# Side-chain recognition between a nanobody and an acylphosphatase

The target is an acylphosphatase from Alphaproteobacteria.

Target sequence: MPETAIHVYIEGRVQGVWFRGWTQKQAVKLGLSGWVRNLSDGRVEAVFAGEPAKVDTMLSLCRKGPPLARVDNITTSETDAPAGAGFETRPTT

Starting nanobody, numbered sequentially rather than by an antibody scheme: QVQLQESGGGLVQAGGSLRLSCAASGSISRIDVMGWYRQAPGKEREFVATIRSSGKTDYADSVKGRFTISRDNAKNTVYLQMNSLKPEDTAVYYCAVVATLPGTEDDEYLYWGQGTQVTVSS

Modelled complex:
Amino acid sequence: MPETAIHVYIEGRVQGVWFRGWTQKQAVKLGLSGWVRNLSDGRVEAVFAGEPAKVDTMLSLCRKGPPLARVDNITTSETDAPAGAGFETRPTT
Amino acid sequence: QVQLQESGGGLVQAGGSLRLSCAASGSISRIDVMGWYRQAPGKEREFVATIRSSGKTDYADSVKGRFTISRDNAKNTVYLQMNSLKPEDTAVYYCAVVATLPGTEDDEYLYWGQGTQVTVSS
Repeated sequence: MPETAIHVYIEGRVQGVWFRGWTQKQAVKLGLSGWVRNLSDGRVEAVFAGEPAKVDTMLSLCRKGPPLARVDNITTSETDAPAGAGFETRPTT
Repeated sequence: QVQLQESGGGLVQAGGSLRLSCAASGSISRIDVMGWYRQAPGKEREFVATIRSSGKTDYADSVKGRFTISRDNAKNTVYLQMNSLKPEDTAVYYCAVVATLPGTEDDEYLYWGQGTQVTVSS
């Protein structure tokens, strides 16, 4: 399978700035599966799965984020692709 | 439905001051972040300043010390006091608001104002 899955933590002014909605919108446009959520410690967490070039594009987009965000750091690691199709938002944990 | 109404733009000489306002109205549960962007002709929209409901602010380096963002939570209104204006500050200024609507308390939505022109003459 020519797919990859990348887990990310996103730090900065990233909550309360429409990050989750923006992420879902971008991921759907790129044909990626996975999910995004807020963490109670102030970070955003996501998994992006799909064609490696599209995942790389998504990661580049996340370095800027939605208009009101300020992204200070992104931590990435390889992961297993989540079950299911599509890209969802998950509850804050 | 959320509407944003901007005001306060205009023509001013370099070194002058303007104060922008942006009032959010409609069916709103809460407003998390309010802010300002600007766009000069032929350029990309540029971050100017944000303020959270807590009062925490953030500014673009190009405006620090000259611009002050504030908000009135009771009126759902954000202000941008612009002092020591330069010709480089000439742009359309856009209000942006991230809000949660009633019945969707975990879902945020981004809203933009129509923009207000600020022109700084040399």

All structures and binding effects described here are predicted by computation, not measured in a laboratory.

## Design 1: A96Q

The starting nanobody is the first baseline, and its A96, in CDR3, rests against target L68. As far as binding goes, A96Q is predicted to be highly detrimental. No reliable pose emerges, but glutamine is probably too large for the space beside the leucine. Alanine stays.

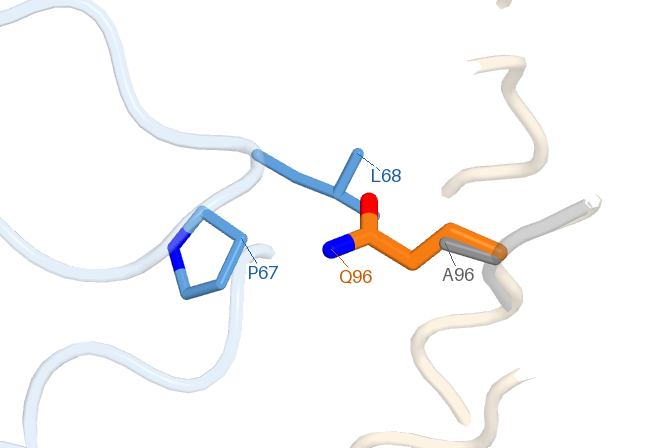
A96Q laid onto the baseline's pose near target P67 and L68, with the old side chain gray, the new one orange and target residues blue. Here and below, any dashes link polar atoms that lie close in one sampled model; the text counts only contacts that most of the models share.

## Design 2: L110M

Binder L110, also in CDR3, lies against target W18 and P67. L110M is a predicted loss for binding and is dropped. The variant cannot be placed with confidence. Methionine is still hydrophobic, but its flexible chain may sit less securely against these rings.

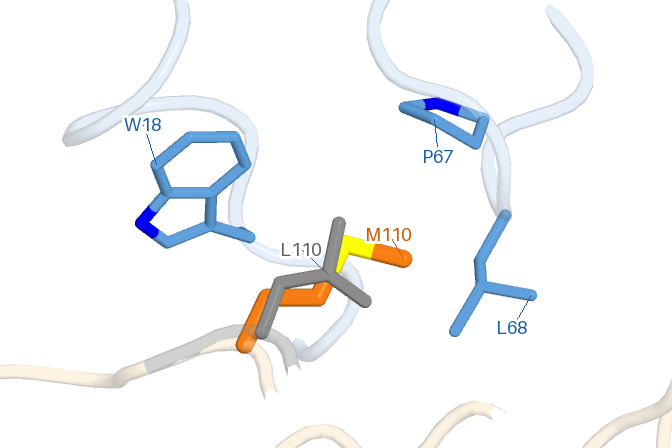
L110M beside target W18, P67 and L68.

## Design 3: D32N + T104D + L110F

In the binder, D32 of CDR1 touches target G16, T104 of CDR3 has no lasting target contact, and L110 meets target W18 and P67. Following D32N + T104D + L110F, the nanobody is predicted to bind more strongly, and it becomes the baseline.

N32 still touches target G16, and D104 finds no steady partner. F110 keeps the leucine's contacts and also reaches target L68, while binder Y37 loses its packing against L68 and binder V98 against G16. The phenyl ring may cover this nonpolar patch better, but the gain cannot be assigned to any one substitution.

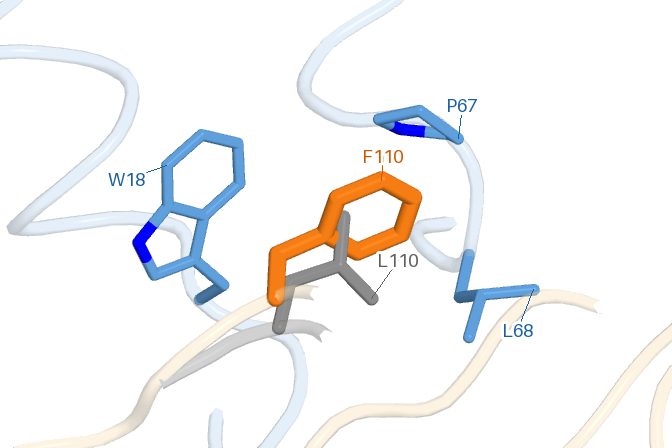
L110F beside target W18, P67 and L68.

## Design 4: F110W

This substitution enlarges the binder ring that spans target W18, P67 and L68. Carrying F110W, the nanobody is expected to be a much weaker binder than the baseline. Its pose is uncertain, though a plausible explanation is that the fused rings of tryptophan exceed the available room. Phenylalanine stays.

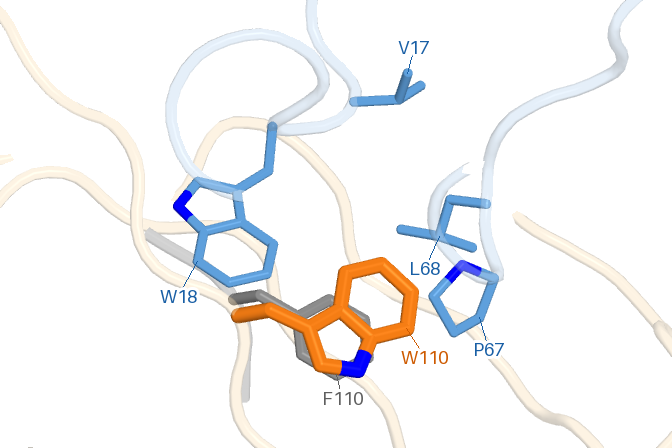
F110W among target V17, W18, P67 and L68.

## Design 5: A96L

Leucine replaces binder A96, whose methyl group meets target L68. For binding, A96L is computed to be strongly detrimental, and it is discarded. No dependable complex results. Since polar glutamine and nonpolar leucine both fare badly, size is the likelier obstacle.

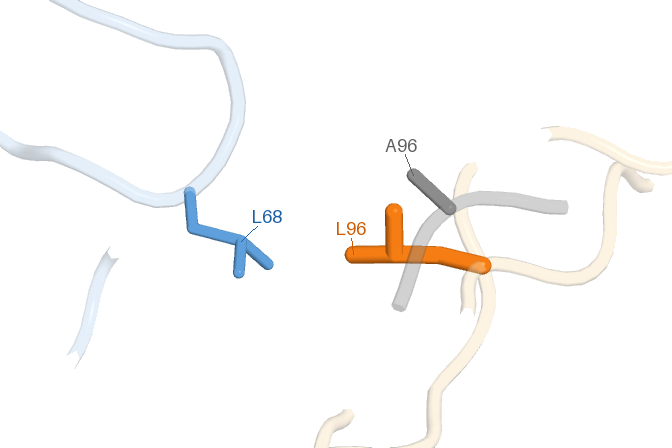
A96L next to target L68.

## Design 6: D106G

Binder D106, in CDR3, hydrogen-bonds through its backbone to R20 on a target helix. D106G is predicted to be binding-neutral, so the baseline stands. Glycine only grazes R20, which suggests that the aspartate's contact contributes little in this design.

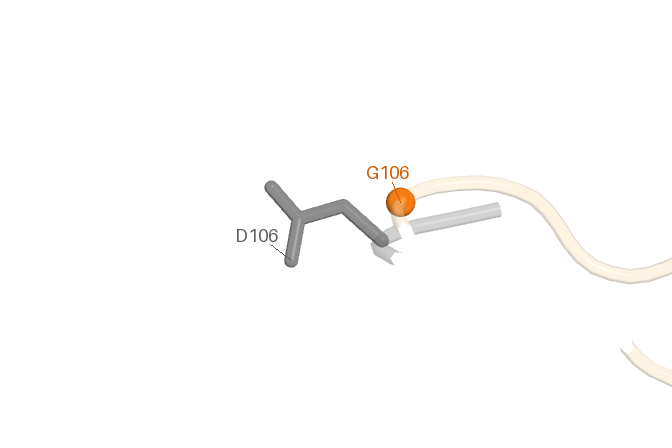
D106G, with no target residue near enough to be drawn.

## Design 7: G35S + E108D + F110R

Binder G35, in CDR1, lightly brushes target L68. Binder E108, in CDR3, lies against target G16 and W18, hydrogen-bonds to their backbones and forms a salt bridge with target R20. Binder F110 covers target W18, P67 and L68.

Following G35S + E108D + F110R, predicted binding is far weaker, and none of the substitutions is kept. No clear pose is available. Serine adds bulk, aspartate shortens the carboxylate's reach, and arginine brings charge to a nonpolar patch; any or all could be responsible.

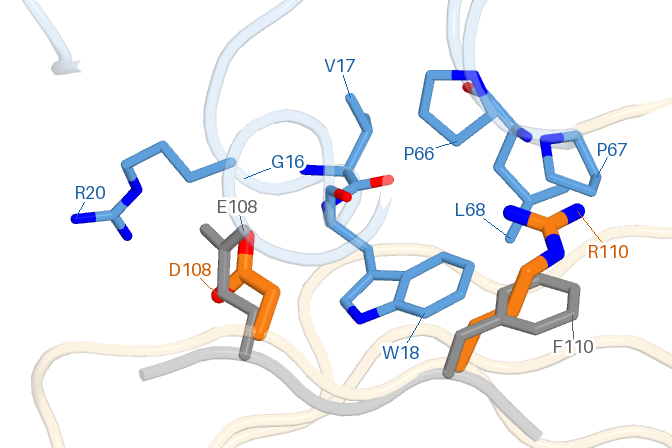
E108D + F110R laid onto the baseline's pose, with target G16, V17, W18, R20, P66, P67 and L68.

## Design 8: V33T

Binder V33, in CDR1, sits against target V17 and L68; threonine exchanges one of its methyl groups for a hydroxyl. Carrying V33T, the nanobody is predicted to be a much stronger binder than the baseline, which it replaces.

T33 preserves the packing and hydrogen-bonds to the backbone of target G16 through both its side chain and its own backbone. Elsewhere, binder T50 gains contact with target R13 and binder V98 with target G16. The salt bridge to target R20 passes from binder E108 to D106, and a like-charge approach between binder R52 and target R13 disappears. The hydroxyl probably helps by satisfying an exposed backbone group without adding bulk.

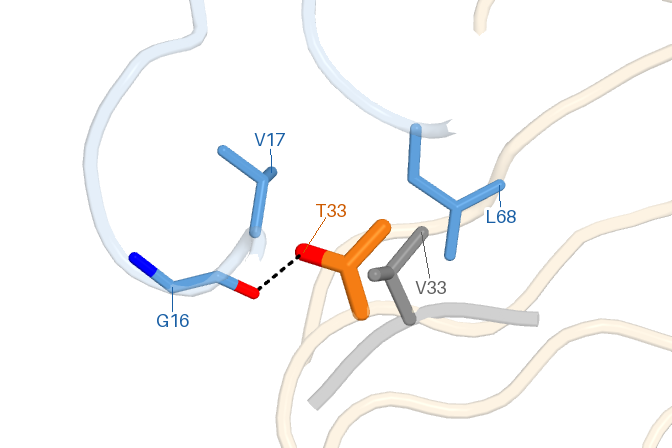
V33T beside target G16, V17 and L68.

## Design 9: Y109H

Binder Y109, in CDR3, makes only glancing contact with target W18. As far as binding the target goes, Y109H is predicted to be beneficial, and it joins the baseline.

Histidine is just as peripheral. Its neighbor E108 regains the salt bridge with target R20 and adds a hydrogen bond from its backbone to target W18, but loses its bond to target G16. Binder R52 also loses its bond to target Q15, and binder V98 its contact with G16. The effect may be indirect, but these mixed changes do not clearly explain it.

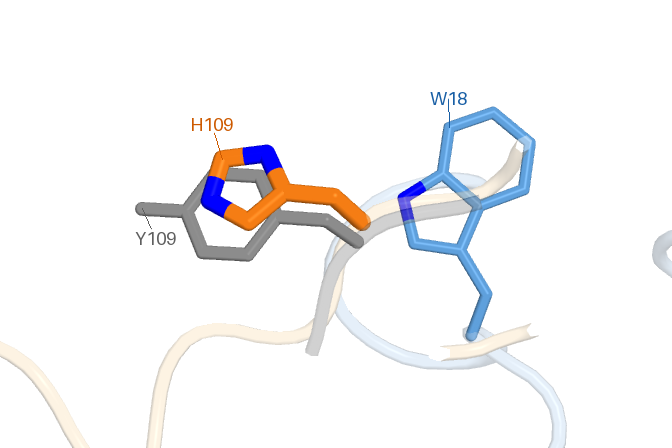
Y109H near target W18.

## Design 10: F110A

Alanine removes the binder's phenyl ring from target W18, P67 and L68. F110A is a large predicted loss for binding and is rejected. The variant has no well-defined pose; a methyl group presumably leaves much of the hydrophobic patch uncovered.

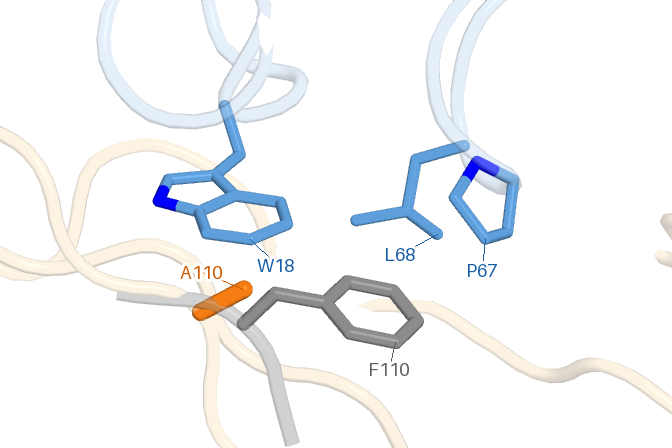
F110A facing target W18, P67 and L68.

## Design 11: T33S

Binder T33 hydrogen-bonds to target G16 and rests against target V17 and L68. Following T33S, the nanobody is predicted to bind about as strongly as before, and threonine is retained.

Serine keeps the side-chain bond to the G16 backbone but loses the backbone-to-backbone bond and the packing. Binder T50 and F110 also lose their packing against target L68. This tolerance suggests that the hydroxyl matters more than the methyl group at position 33.

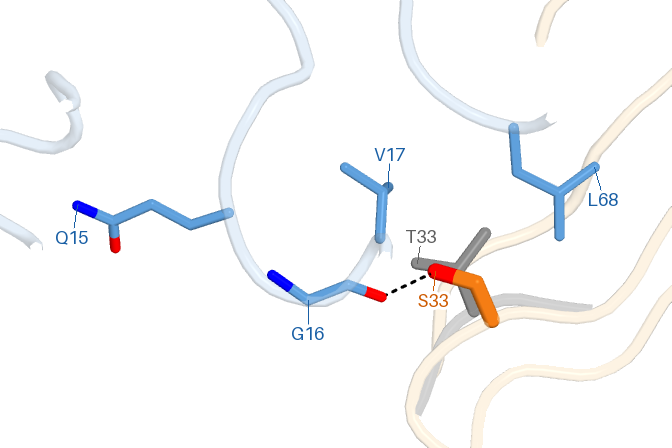
T33S with target Q15, G16, V17 and L68.

## Design 12: V98I

Binder V98, in CDR3, nestles against target V17 and W18. Carrying V98I, the nanobody is expected to bind far more weakly than the baseline, so valine stays. No trustworthy pose is found, but the site may be too tight for even one more carbon.

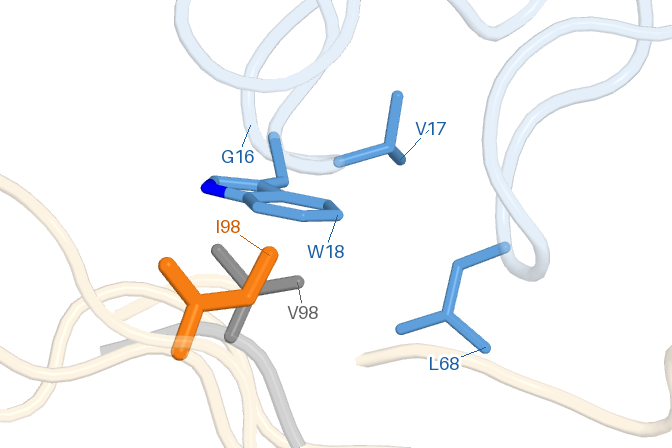
V98I among target G16, V17, W18 and L68.

## Design 13: G35A

This substitution adds a methyl group to binder G35, which scarcely reaches target L68. In terms of modelled binding, G35A is highly detrimental, and it is not kept.

Binder A35 and Y37 now press against target L68, and binder V98 regains target G16. However, packing is lost between binder Y37 and target P67, binder T50 and target L68, and binder D58 and target R13. The methyl may act as a wedge, creating local contact while disturbing the wider fit.

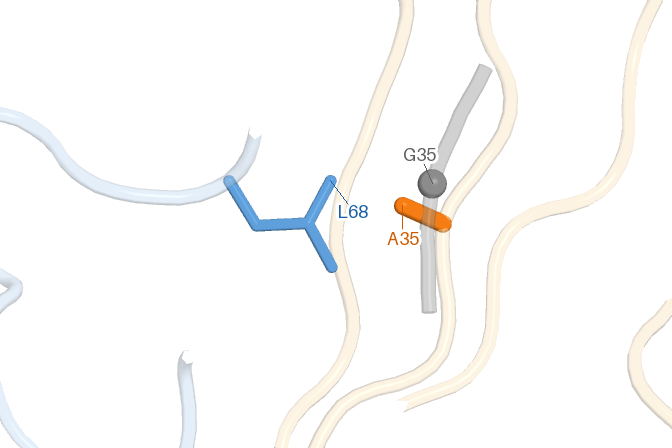
G35A next to target L68.

## Design 14: V98L

Leucine lengthens the binder side chain facing target V17 and W18 and moves its branch point outward. V98L is a major loss for predicted binding and is set aside. The complex is poorly defined. With isoleucine also disfavored, added volume seems a likelier cause than branching pattern.

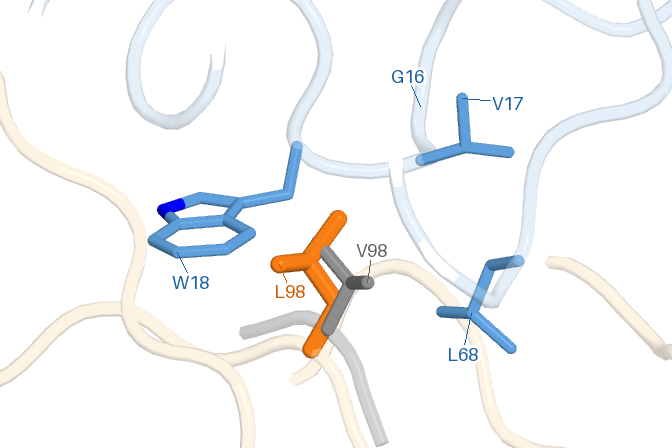
V98L among target G16, V17, W18 and L68.

## Design 15: G35V

Valine replaces binder G35 at the fringe of target L68. Following G35V, the nanobody is computed to bind much more weakly, and glycine remains. No convincing pose emerges. Together with the alanine result, this suggests that there is no room for a side chain here.

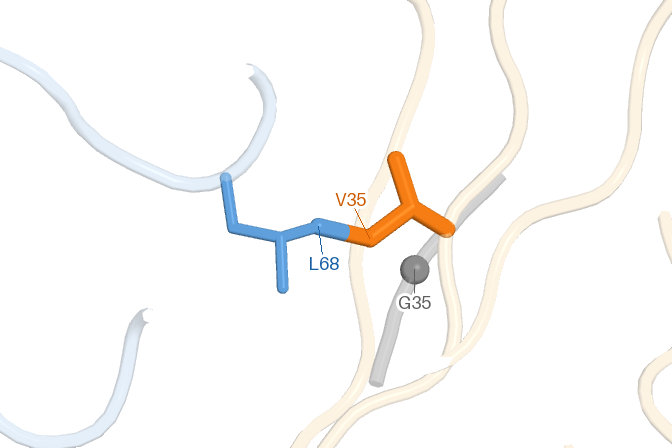
G35V next to target L68.

## Design 16: D106I

Binder D106 contacts target R20 through a backbone hydrogen bond. Carrying D106I, the nanobody is predicted to be a weaker binder than the baseline, so aspartate stays.

The backbone bond survives, and the contacts therefore do not explain the loss. Because glycine is tolerated in an earlier baseline, isoleucine's branched, nonpolar bulk is a more plausible cause than the missing charge.

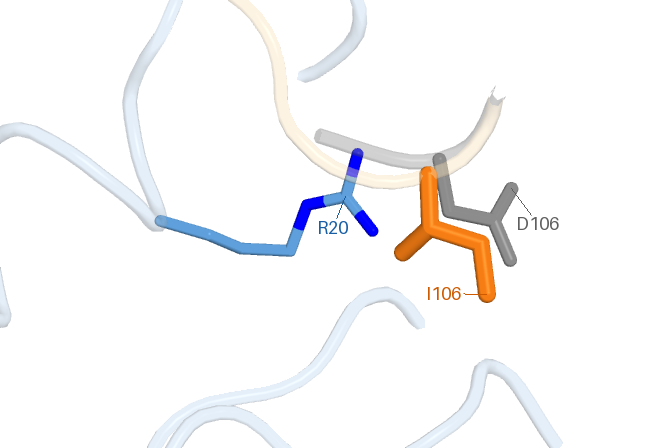
D106I beside target R20.

## Design 17: F110Y

Tyrosine adds a hydroxyl to the binder ring lying across target W18, P67 and L68. As far as binding goes, F110Y is predicted to be severely detrimental, and it is dropped. Its placement is unreliable. The hydroxyl may crowd the site or be buried without a hydrogen-bond partner.

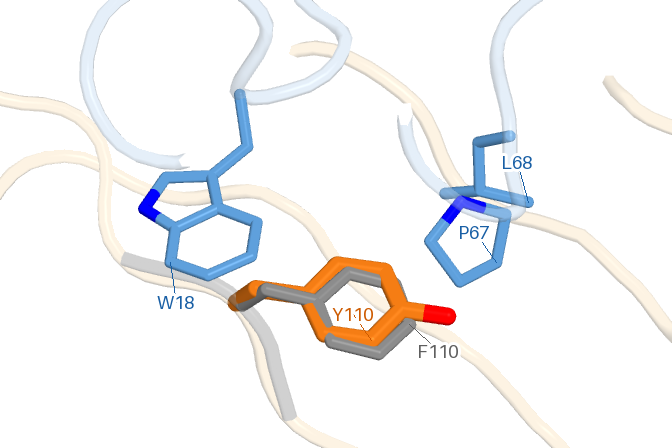
F110Y beside target W18, P67 and L68.

## Design 18: T50S

Binder T50, in CDR2, contacts target R13 and L68. T50S is computed to be binding-neutral, leaving the baseline unchanged.

Serine only skims L68. Binder K56 gains contact with R13, while binder E108 loses its salt bridge to target R20. The threonine methyl appears dispensable, perhaps because the new lysine contact compensates.

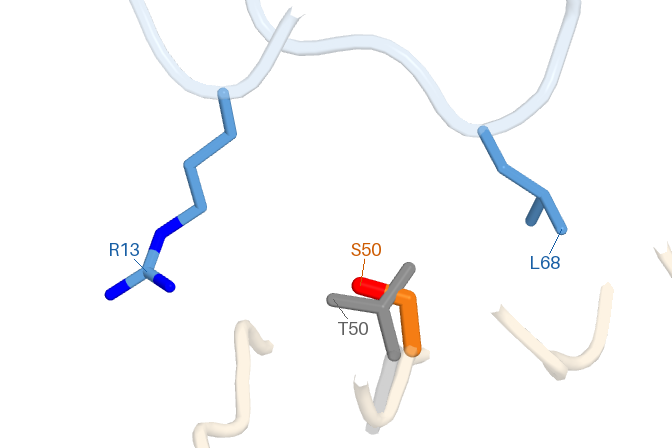
T50S with target R13 and L68.

## The resulting nanobody

The best design overall is design 9, which carries D32N + V33T + T104D + Y109H + L110F. It is predicted to bind far more strongly than the starting nanobody, and its interface is modelled with confidence.

Final sequence: QVQLQESGGGLVQAGGSLRLSCAASGSISRINTMGWYRQAPGKEREFVATIRSSGKTDYADSVKGRFTISRDNAKNTVYLQMNSLKPEDTAVYYCAVVATLPGDEDDEHFYWGQGTQVTVSS

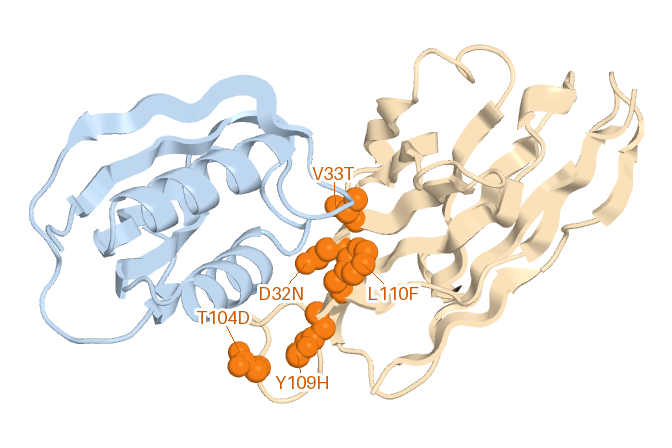
The whole final complex, with the target pale blue, the binder pale orange and the side chains that differ from the start as orange spheres.

## What this target wants from a binder

The predictions favor a closely fitted nonpolar surface against the target loops bearing V17, W18, P67 and L68. At binder position 110 they favor phenylalanine, far ahead of alanine, tyrosine or tryptophan. Binder G35, A96 and V98 are best left at their present size, since every enlargement tried sharply weakens predicted binding. Framework residues Y37 and W112 also meet target P67, although neither is tested by substitution.

Among polar contacts, the predictions favor a small hydroxyl-bearing residue, threonine or serine, at binder position 33 to engage the backbone of target G16. The final model also pairs binder E108 with target R20 and the W18 backbone, and binder D58 with target R13 and R70. Both acids seem worth keeping, though no design isolates their contributions.

Histidine is favored over tyrosine at binder position 109, for unclear reasons. Binder position 50 tolerates serine, and position 106 tolerates glycine but does worse with isoleucine. Above all, the predictions argue against adding bulk to the tightly fitted center of the interface, even when the added atoms make new contacts.